# Fitting a minibinder to a uroporphyrinogen III synthase domain

How can one small protein complement a surface that mixes charged arginines, exposed backbone groups and nonpolar side chains? Charges and hydrogen-bonding groups need partners when they leave water, while nonpolar patches need a close fit. This is the problem posed by a site on a tetrapyrrole biosynthesis uroporphyrinogen III synthase domain-containing protein from Acidobacteriota.

Target sequence: MRRLGLARASDDAMSRAVLAAGWEPVPFHVTAMEATGAEPPLARPDAVIVLSPAAARLARIPAGALCLAQGAATARALEGREVLTSALPQAEGLFQLLKERFPAGGQFLLARAERSREHLEAAAQGTPWFLHPWITHRESPLAPLPDPEGLDALLALSPLQAEVLGPCSGDRLRFAWGERTARAFADSGYPSHGWCEPQIPALQRMLLERG

Starting minibinder, 77 residues: MKTAEEIAKELKENLETLTKEKFFELLRELGEFYEAAGGPKVPDSDIEEIYENRFGNPELFEDDLDELGLSDYLEED

Co-folded model of the target and the binder:
């Protein structure tokens, strides 16, 4: 049975589908979500906006800073700090909180992931609330990378994984989850040998055809 | 019209069985809700990336849902 490395646990639904297609799934993680260690771009913000539990865990939020949490899960991750929580979902809740507590405007840190969308920054344009993006965490290549010894193929599940897996693939088959990931393999100089629509049945069909 | 909570629940319960068309429908509805609340339009290219991440990169999928304010609706306790 040929061995396929992918960034999923052995008992995961995708890994079970790989096994059902006649390949041995092998957990092979090449990236992780990590703190960036970036210093805040604003020394004395009126508050720090925190959008997720991951941002709450990984940001080095200044001591004594007021936090604005989007949702109860994020607020719980900020336990021990001064926290105001939005009552409404999405940007509406954040701007309602800003309107209530900072009606004259202000300067805010926006703790976010490196690859997150800029929806809130866009929504704040033209308002008196200046949101300063602060990249607090990102998906990063592992250092050192795990050894692909014994693997016959590698499946990249994202463009970043393709960028990392390409150079270390050697003679192994390279498979891509989705066209964007396949393009990332090609752009890095290590074209994939196949790609599938990013659905489990399409992955199974691709693997059955190759096995 | 679905609420954000109803959209999040439908995504969670049907993640493995949703067609691409239905997934885009749900995320476009979120985008309309967001836009009506003063947010920018959510382009189909963003929805495509989220669609890929739902299985391919669950950590990024969770971040996408958190940024859109849905994570609290997906938590059970």
């Amino acid at each position: 049975m040929r061995r396929l490395g992918l960034a999923r646990a052995s008992d995961d639904a995708m890994s079970r589908a790989v096994l059902a297609a006649g390949w041995e799934p092998v957990p092979f993680h090449v990236t992780a979500m990590e703190a960036t260690g970036a210093e805040p771009p604003l020394a004395r913000p009126d508050a720090v906006i925190v959008l997720s539990p991951a941002a709450a865990r990984l940001a080095r939020i200044p001591a004594g800073a007021l936090c604005l949490a989007q949702g109860a899960a994020t607020a719980r991750a900020l336990e021990g700090r001064e926290v105001l929580t939005s009552a409404l979902p999405q940007a509406e809740g954040l701007f309602q909180l800003l309107k209530e507590r900072f009606p004259a405007g202000g300067q805010f840190l926006l703790a976010r992931a490196e690859r997150s969308r800029e929806h809130l920054e866009a929504a704040a344009q033209g308002t008196p609330w200046f949101l300063h993006p602060w990249i607090t965490h990102r998906e990063s290549p592992l250092a050192p990378l795990p050894d692909p010894e014994g693997l016959d193929a590698l499946l990249a599940l994202s463009p970043l994984q393709a960028e990392v897996l390409g150079p270390c693939s050697g003679d192994r088959l390279r498979f891509a989850w989705g066209e964007r990931t396949a393009r990332a393999f090609a752009d890095s100089g290590y074209p994939s040998h196949g790609w599938c629509e990013p659905q489990i049945p399409a992955l199974q069909r691709m693997l059955l055809e190759r096995g | 019209m679905k609420t954000a909570e109803e959209i999040a629940k439908e995504l969670k319960e049907n993640l493995e069985t949703l067609t691409k068309e239905k997934f885009f429908e749900l995320l476009r509805e979120l985008g309309e809700f967001y836009e009506a609340a003063g947010g920018p339009k959510v382009p189909d290219s963003d929805i495509e990336e989220i669609y890929e991440n739902r299985f391919g990169n669950p950590e990024l999928f969770e971040d996408d849902l958190d940024e859109l304010g849905l994570s609290d609706y997906l938590e059970e306790d």

Every structure and every verdict on binding here comes from computation, not measurement. Substitutions are always in the binder, and residues belong to the binder unless marked as the target's. Each variant is made from the best design so far.

## Helices 3 and 4 and their connecting loop

Problem: Is the p.Leu68Glu variant predicted to be a better binder than the starting design?

Solution: No, it is predicted to be worse. Leu68, in helix 4, only grazes target Gln70, Gln90 and His119. A charge may be unwelcome here, but the variant cannot be placed reliably on the target, so its contacts are unknown.

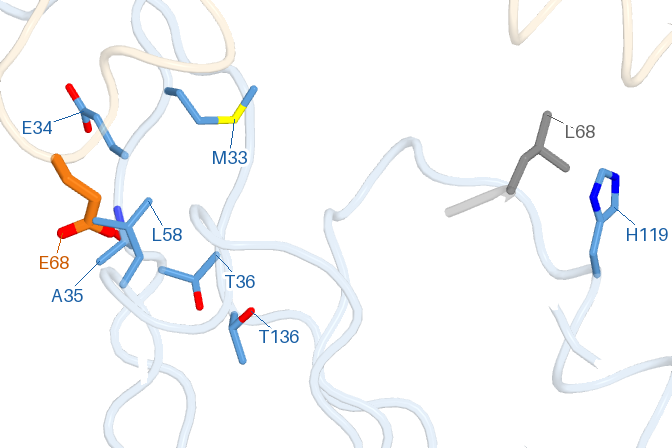
The p.Leu68Glu variant is laid onto the earlier pose, with the old side chain gray, the new one orange and target residues, including Met33 and His119, blue. Dashes in these pictures mark polar contacts in a single prediction; the text counts only contacts that most of the models share.

Problem: Is p.Phe55Met expected to bind worse than the best design so far?

Solution: No, it is expected to bind better, and it is carried forward. Like phenylalanine, methionine at this helix 3 position rests against target Trp177 and Ile200, while its backbone hydrogen-bonds to target Arg8. The flexible chain may fit this nonpolar patch more comfortably than a rigid ring. Elsewhere, Glu67 gains a hydrogen bond to target Ser116, and Asp46 loses its bond to target His119.

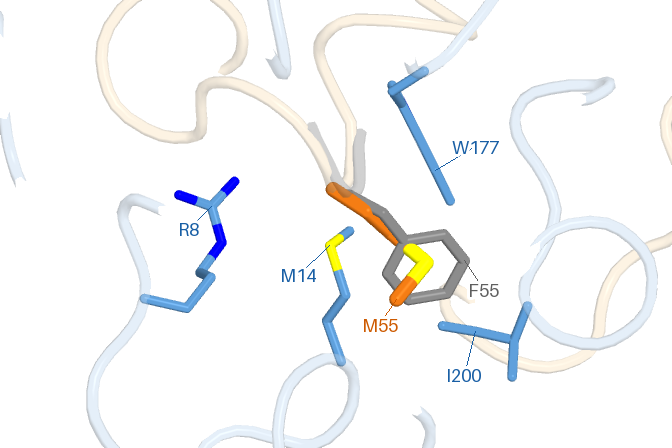
Here p.Phe55Met appears with target Arg8, Met14, Trp177 and Ile200.

Problem: In which direction does p.Glu49Ser push predicted binding?

Solution: Nowhere; it stays about level, and Glu49 remains. The glutamate forms salt bridges from helix 3 to target Arg117 and Arg180, whereas serine hydrogen-bonds to target Arg117. A small polar group seems sufficient, perhaps because other binder acids already pair with these arginines.

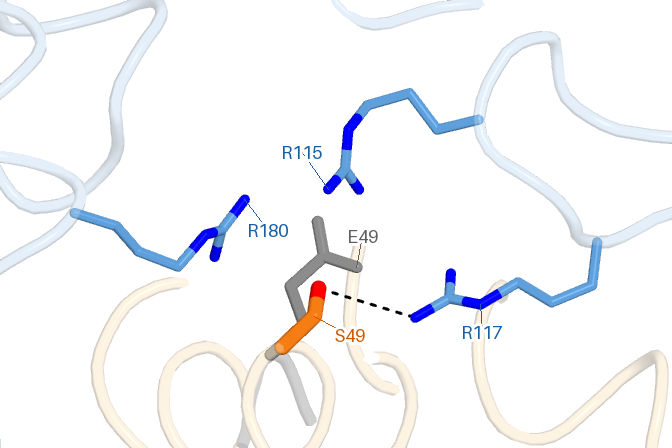
The p.Glu49Ser substitution is shown with target Arg115, Arg117 and Arg180.

Problem: What consequence does p.Arg54Ser have for modelled binding?

Solution: Modelled binding becomes much weaker. Arg54 hydrogen-bonds to the backbone of target Pro198, and the variant has no dependable pose. Serine is probably too short to span that gap from helix 3.

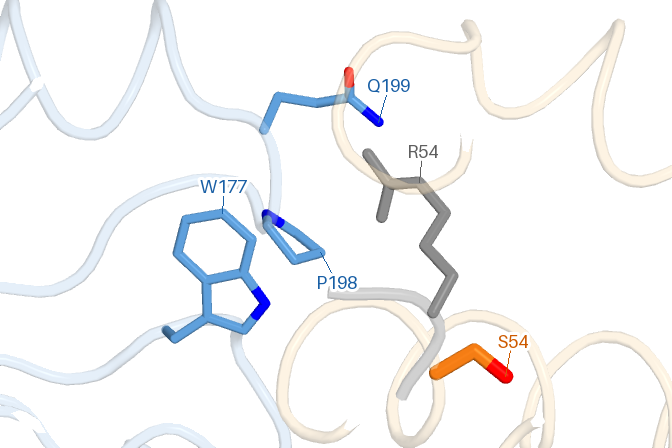
Target Trp177, Pro198 and Gln199 accompany p.Arg54Ser.

Problem: Is p.Met55Tyr/p.Gly56His/p.Asp64Trp predicted to strengthen or weaken binding?

Solution: It is predicted to weaken it greatly. Beforehand, Met55 lies against target Trp177 and Ile200, Gly56 sits close to target Leu157 and Gln161, and Asp64 forms a salt bridge with target Arg117. Each replacement is bulkier, so crowding is plausible, but no reliable pose emerges and no single substitution can be blamed.

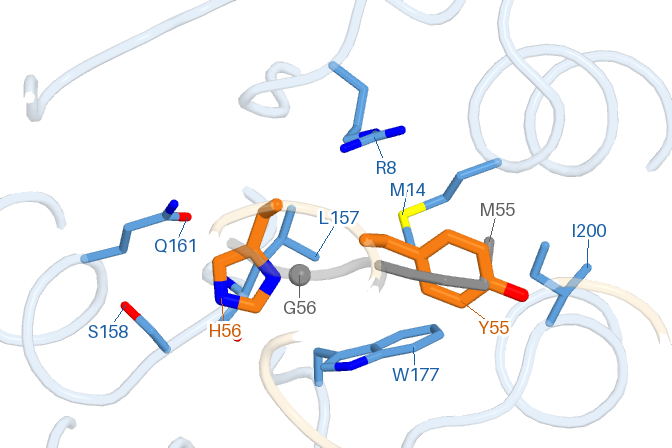
Here p.Met55Tyr/p.Gly56His appears among target residues including Arg8, Leu157, Trp177 and Ile200.

Problem: Is p.Glu52Asp/p.Asn57Tyr/p.Tyr73Phe a weaker or stronger partner for the target?

Solution: Weaker, the prediction suggests. The shorter Asp52 still touches target Arg180 but loses the salt bridge to it, along with the backbone hydrogen bond to target Trp177 and contact with target Pro198. Tyr57 trades a hydrogen bond to target Glu139 for bonds to target Thr31 and Ala32, while Phe73 loses a glancing contact with target Pro89. The whole binder shifts, and the individual effects cannot be separated.

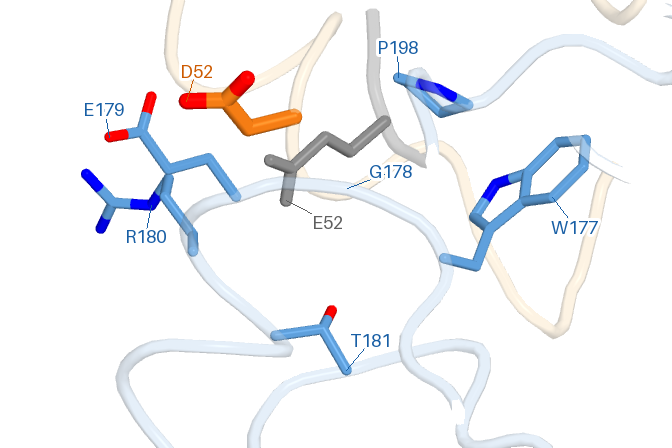
The p.Glu52Asp substitution is drawn with target residues including Trp177, Arg180 and Pro198.

Problem: Is p.Asn57Ala predicted to be the better binder here?

Solution: No, it is predicted to be comparable, so Asn57 stays. Alanine gives up this loop position's hydrogen bond to target Glu139 and merely brushes target Arg8, Leu157 and Ser158. New hydrogen bonds from Glu52 to the backbone of target Glu179 and Arg180 may compensate.

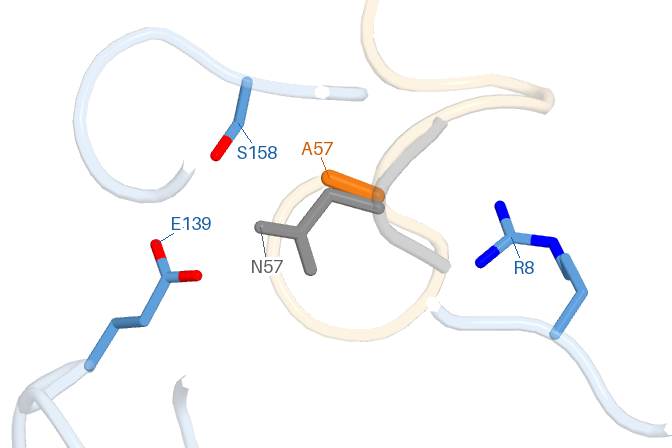
Target Arg8, Glu139 and Ser158 accompany p.Asn57Ala.

## Helix 2 and the wider binding face

Problem: Is p.Leu30Phe expected to bind worse than the best design so far?

Solution: No, it is expected to bind better, and Phe30 joins Met55 in the design. Leu30, in helix 2, has no lasting target contact, and phenylalanine only just reaches target Gln90. The benefit may be indirect, with the larger ring adjusting how the helices sit: Leu60, Asp66 and Glu67 gain contacts with target Glu139, Pro53 and Leu51, respectively, although some other contacts disappear.

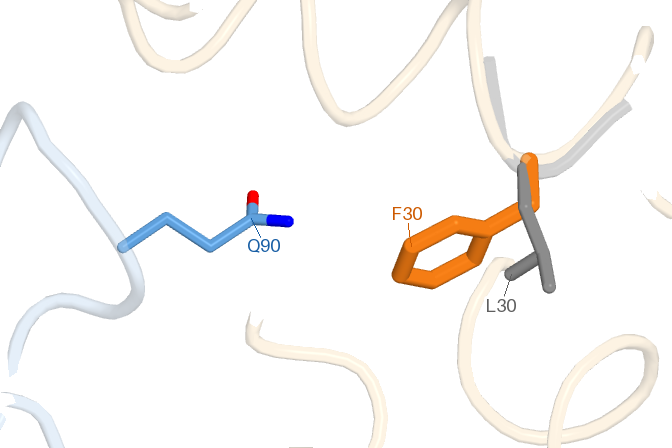
Here p.Leu30Phe appears beside target Gln90.

Problem: In which direction does p.Leu60Ile push predicted binding?

Solution: It stays about where it is, and the variant is set aside. Both isomers lie against target Met33 and Glu139 from helix 4. Isoleucine also reaches target Arg115, apparently to little effect.

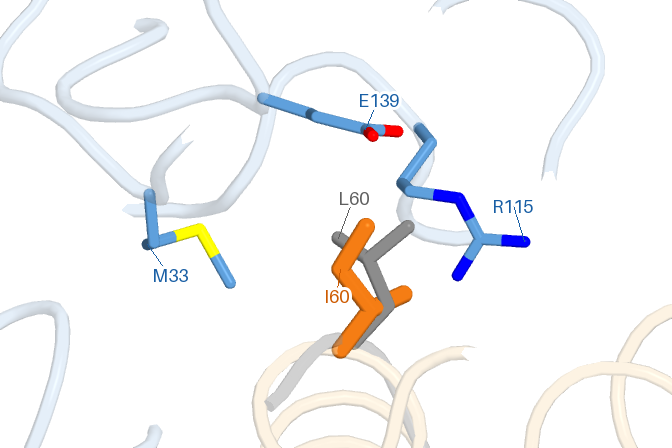
The p.Leu60Ile substitution is shown with target Met33, Arg115 and Glu139.

Problem: What consequence does p.Phe33Glu have for computed binding?

Solution: Computed binding becomes much weaker. Phe33, in helix 2, skims target Gln90, while glutamate makes no persistent target contact. Elsewhere, Ala37 loses a backbone hydrogen bond with target Glu92, and Asp66 and Glu67 lose touch with target Pro53 and Leu51. The position's own contacts do not explain so large a drop.

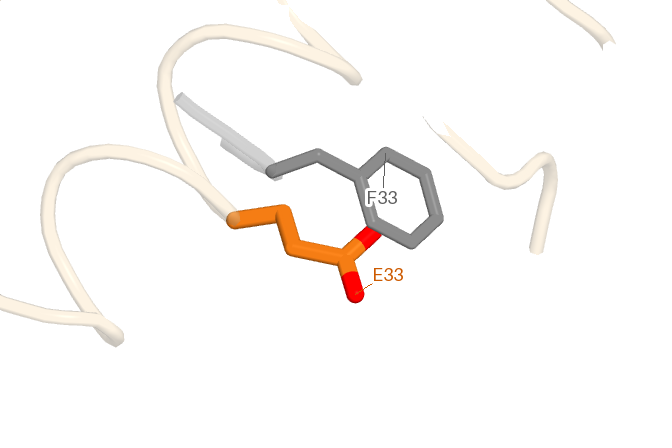
Here p.Phe33Glu appears with no target residue close enough to draw.

Problem: Is p.Pro40Glu/p.Glu48Gln/p.Glu59Ile predicted to strengthen or weaken binding?

Solution: It is predicted to weaken it sharply. Replacing Pro40 removes its contact with target His119, Gln48 loses a faint contact with target Arg180, and Ile59 still meets target Met33. Losing proline's rigid ring could loosen its loop, but this variant does not isolate that effect.

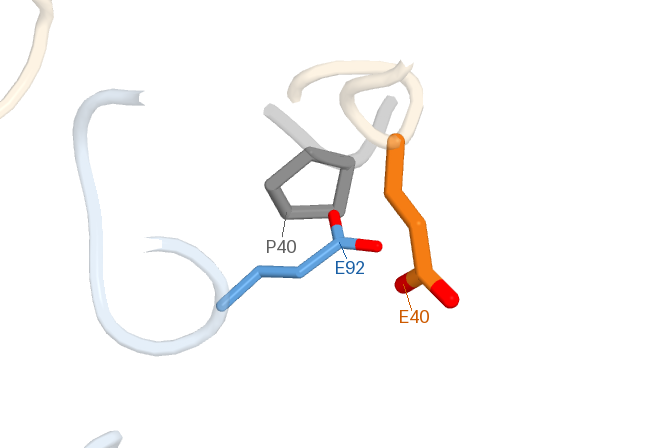
The p.Pro40Glu substitution appears with target Glu92, the old binder laid onto the new pose.

Problem: Is p.Arg54Ala a weaker or stronger partner for the target?

Solution: Much weaker, according to the prediction. Alanine's side chain cannot hydrogen-bond to the backbone of target Pro198. Nearby, Glu52 loses its backbone bond to target Trp177, and Met55 parts from target Ile200. Together with the serine result, this suggests that arginine's long, hydrogen-donating chain helps hold helix 3 in place.

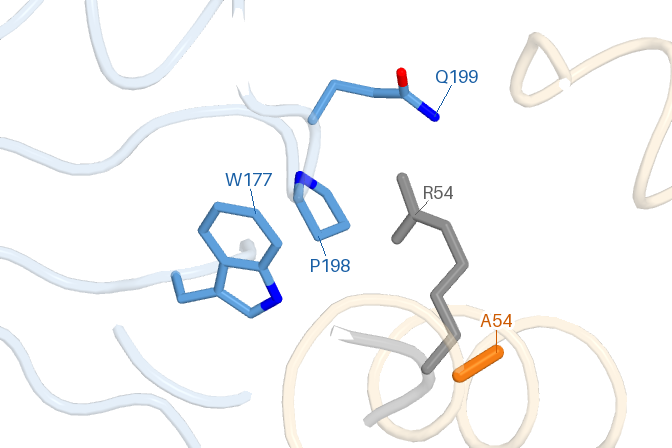
Target Trp177, Pro198 and Gln199 accompany p.Arg54Ala.

Problem: Is p.Leu15Ala/p.Phe33Glu/p.Leu60Ile predicted to be the better binder here?

Solution: Yes, it is predicted to be better, and all three substitutions are carried forward. Neither Ala15, in helix 1, nor Glu33 holds a target contact, and Ile60 keeps leucine's contacts with target Met33 and Glu139. Elsewhere, Lys20 gains a salt bridge with target Glu197 and Glu67 meets target Arg112, while hydrogen bonds to target Gln90 and Glu92 disappear. Alone, p.Phe33Glu is strongly unfavorable in the predictions and p.Leu60Ile is neutral, so their effects may depend on context. Ala15 is never tested alone and cannot simply take the credit.

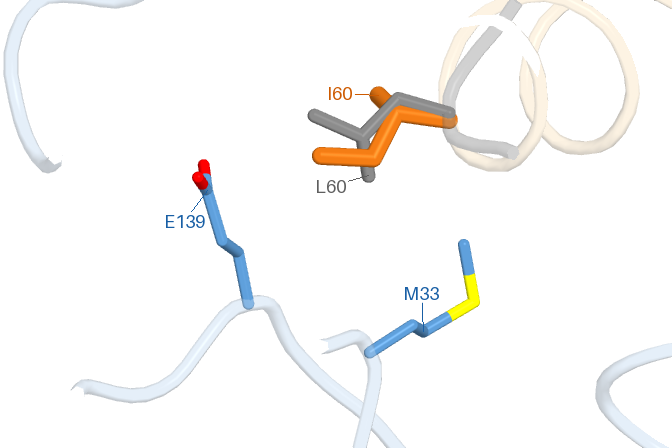
Here p.Leu60Ile appears with target Met33 and Glu139.

## Helix 4, its flanking loops and other positions

Problem: Is p.Asp66Asn expected to bind worse than the best design so far?

Solution: Yes, it is expected to be far worse. Asparagine preserves the contact with target Ser52 and the backbone hydrogen bond to target Gln70, but no longer meets target Pro53. Because the side chains are similar in size, the lost charge or altered hydrogen bonding probably matters, although Asp66 shows no salt bridge with the target.

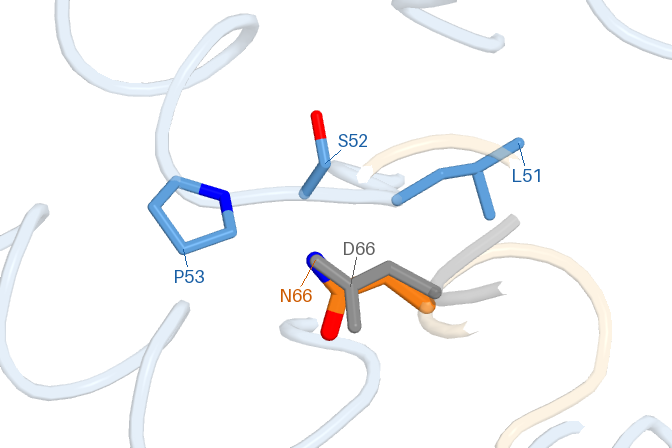
The p.Asp66Asn substitution is shown with target Leu51, Ser52 and Pro53.

Problem: In which direction does p.Glu75Asp push predicted binding?

Solution: Neither way to any clear degree, so Glu75 stays. In the terminal loop, glutamate only brushes target Ala72, and aspartate has no regular partner. Shortening a peripheral side chain while keeping its charge seems to matter little.

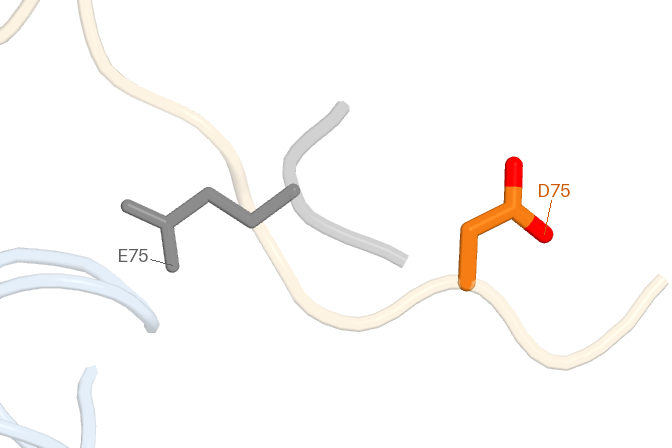
For p.Glu75Asp, the old binder is laid onto the new pose, with no target residue near enough to draw.

Problem: What consequence does p.Ala4Gly/p.Glu48Asp/p.Asn57Leu have for modelled binding?

Solution: Modelled binding becomes far weaker. Positions 4 and 48 lack stable target contacts before and after, while Leu57 exchanges the hydrogen bond to target Glu139 for contact with target Ser158. The binder moves, separating Lys20 from target Glu197 and Tyr34 from target His119. Since alanine is tolerated at 57 in an earlier design, that position's lost bond is unlikely to explain everything. Leucine's shape, or the poorer helix formers glycine and aspartate, could contribute.

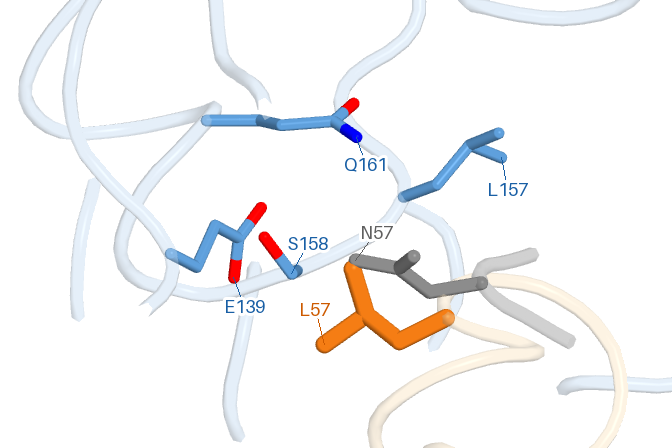
Target Glu139, Leu157, Ser158 and Gln161 accompany p.Asn57Leu.

Problem: Is p.Tyr34Arg/p.Glu59Asp/p.Asp72Gln predicted to strengthen or weaken binding?

Solution: It is predicted to weaken it greatly. Tyr34 both leans on and hydrogen-bonds to target His119, whereas arginine only skims target Gln90. Shortening Glu59 removes its contact with target Met33 and its salt bridge with target Arg57, while Gln72 gains contact with target Pro89. The losses at 34 and 59 are plausible causes, but neither is isolated.

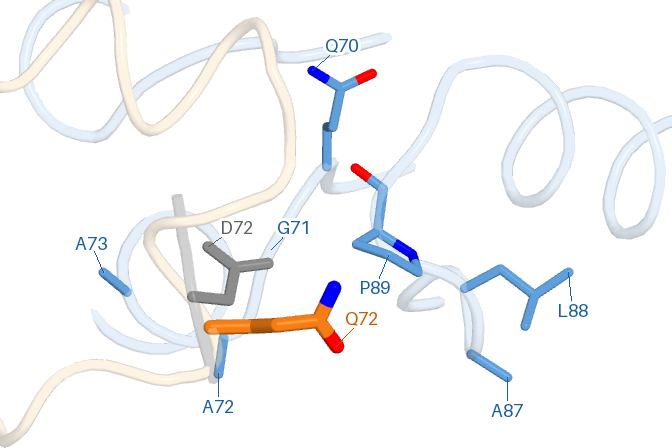
Here p.Asp72Gln appears among target residues including Gly71, Ala72, Ala73 and Pro89.

## The whole interface

The best design overall carries p.Leu15Ala/p.Leu30Phe/p.Phe33Glu/p.Phe55Met/p.Leu60Ile. It is predicted to bind far better than the start, and its interface is modelled with confidence.

Final sequence: MKTAEEIAKELKENAETLTKEKFFELLREFGEEYEAAGGPKVPDSDIEEIYENRMGNPEIFEDDLDELGLSDYLEED

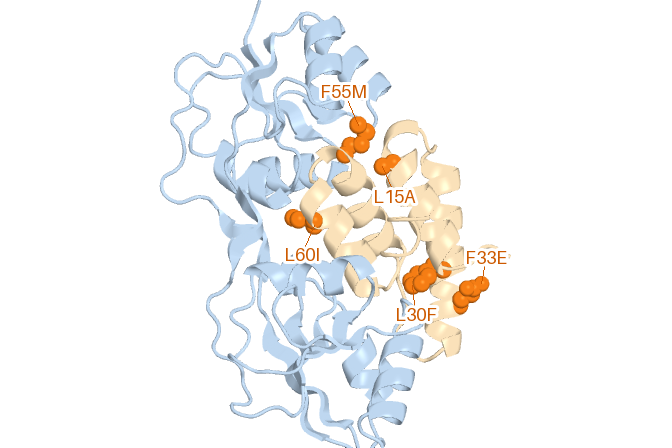
The final complex shows the target in pale blue and the binder in pale orange, with side chains that differ from the start as orange spheres.

In helix 3, the predictions favor arginine at 54, reaching the backbone of target Pro198, and flexible, nonpolar methionine at 55, against target Trp177 and Ile200. They also favor aspartate at 66, beside target Ser52 and Pro53, and an aromatic ring at 30. Ala15, Glu33 and Ile60 are supported only as a set.

Evidence from combined substitutions, which is less certain, favors keeping glutamate's reach at 52 and 59, toward target Arg180 and Arg57, and keeping Tyr34 and Pro40 against target His119. There is room for serine at 49, alanine at 57 or aspartate at 75. The predictions argue against shortening Arg54, neutralizing Asp66, putting glutamate at 68, introducing Glu33 alone, or adding bulk at 55, 56 and 64 together.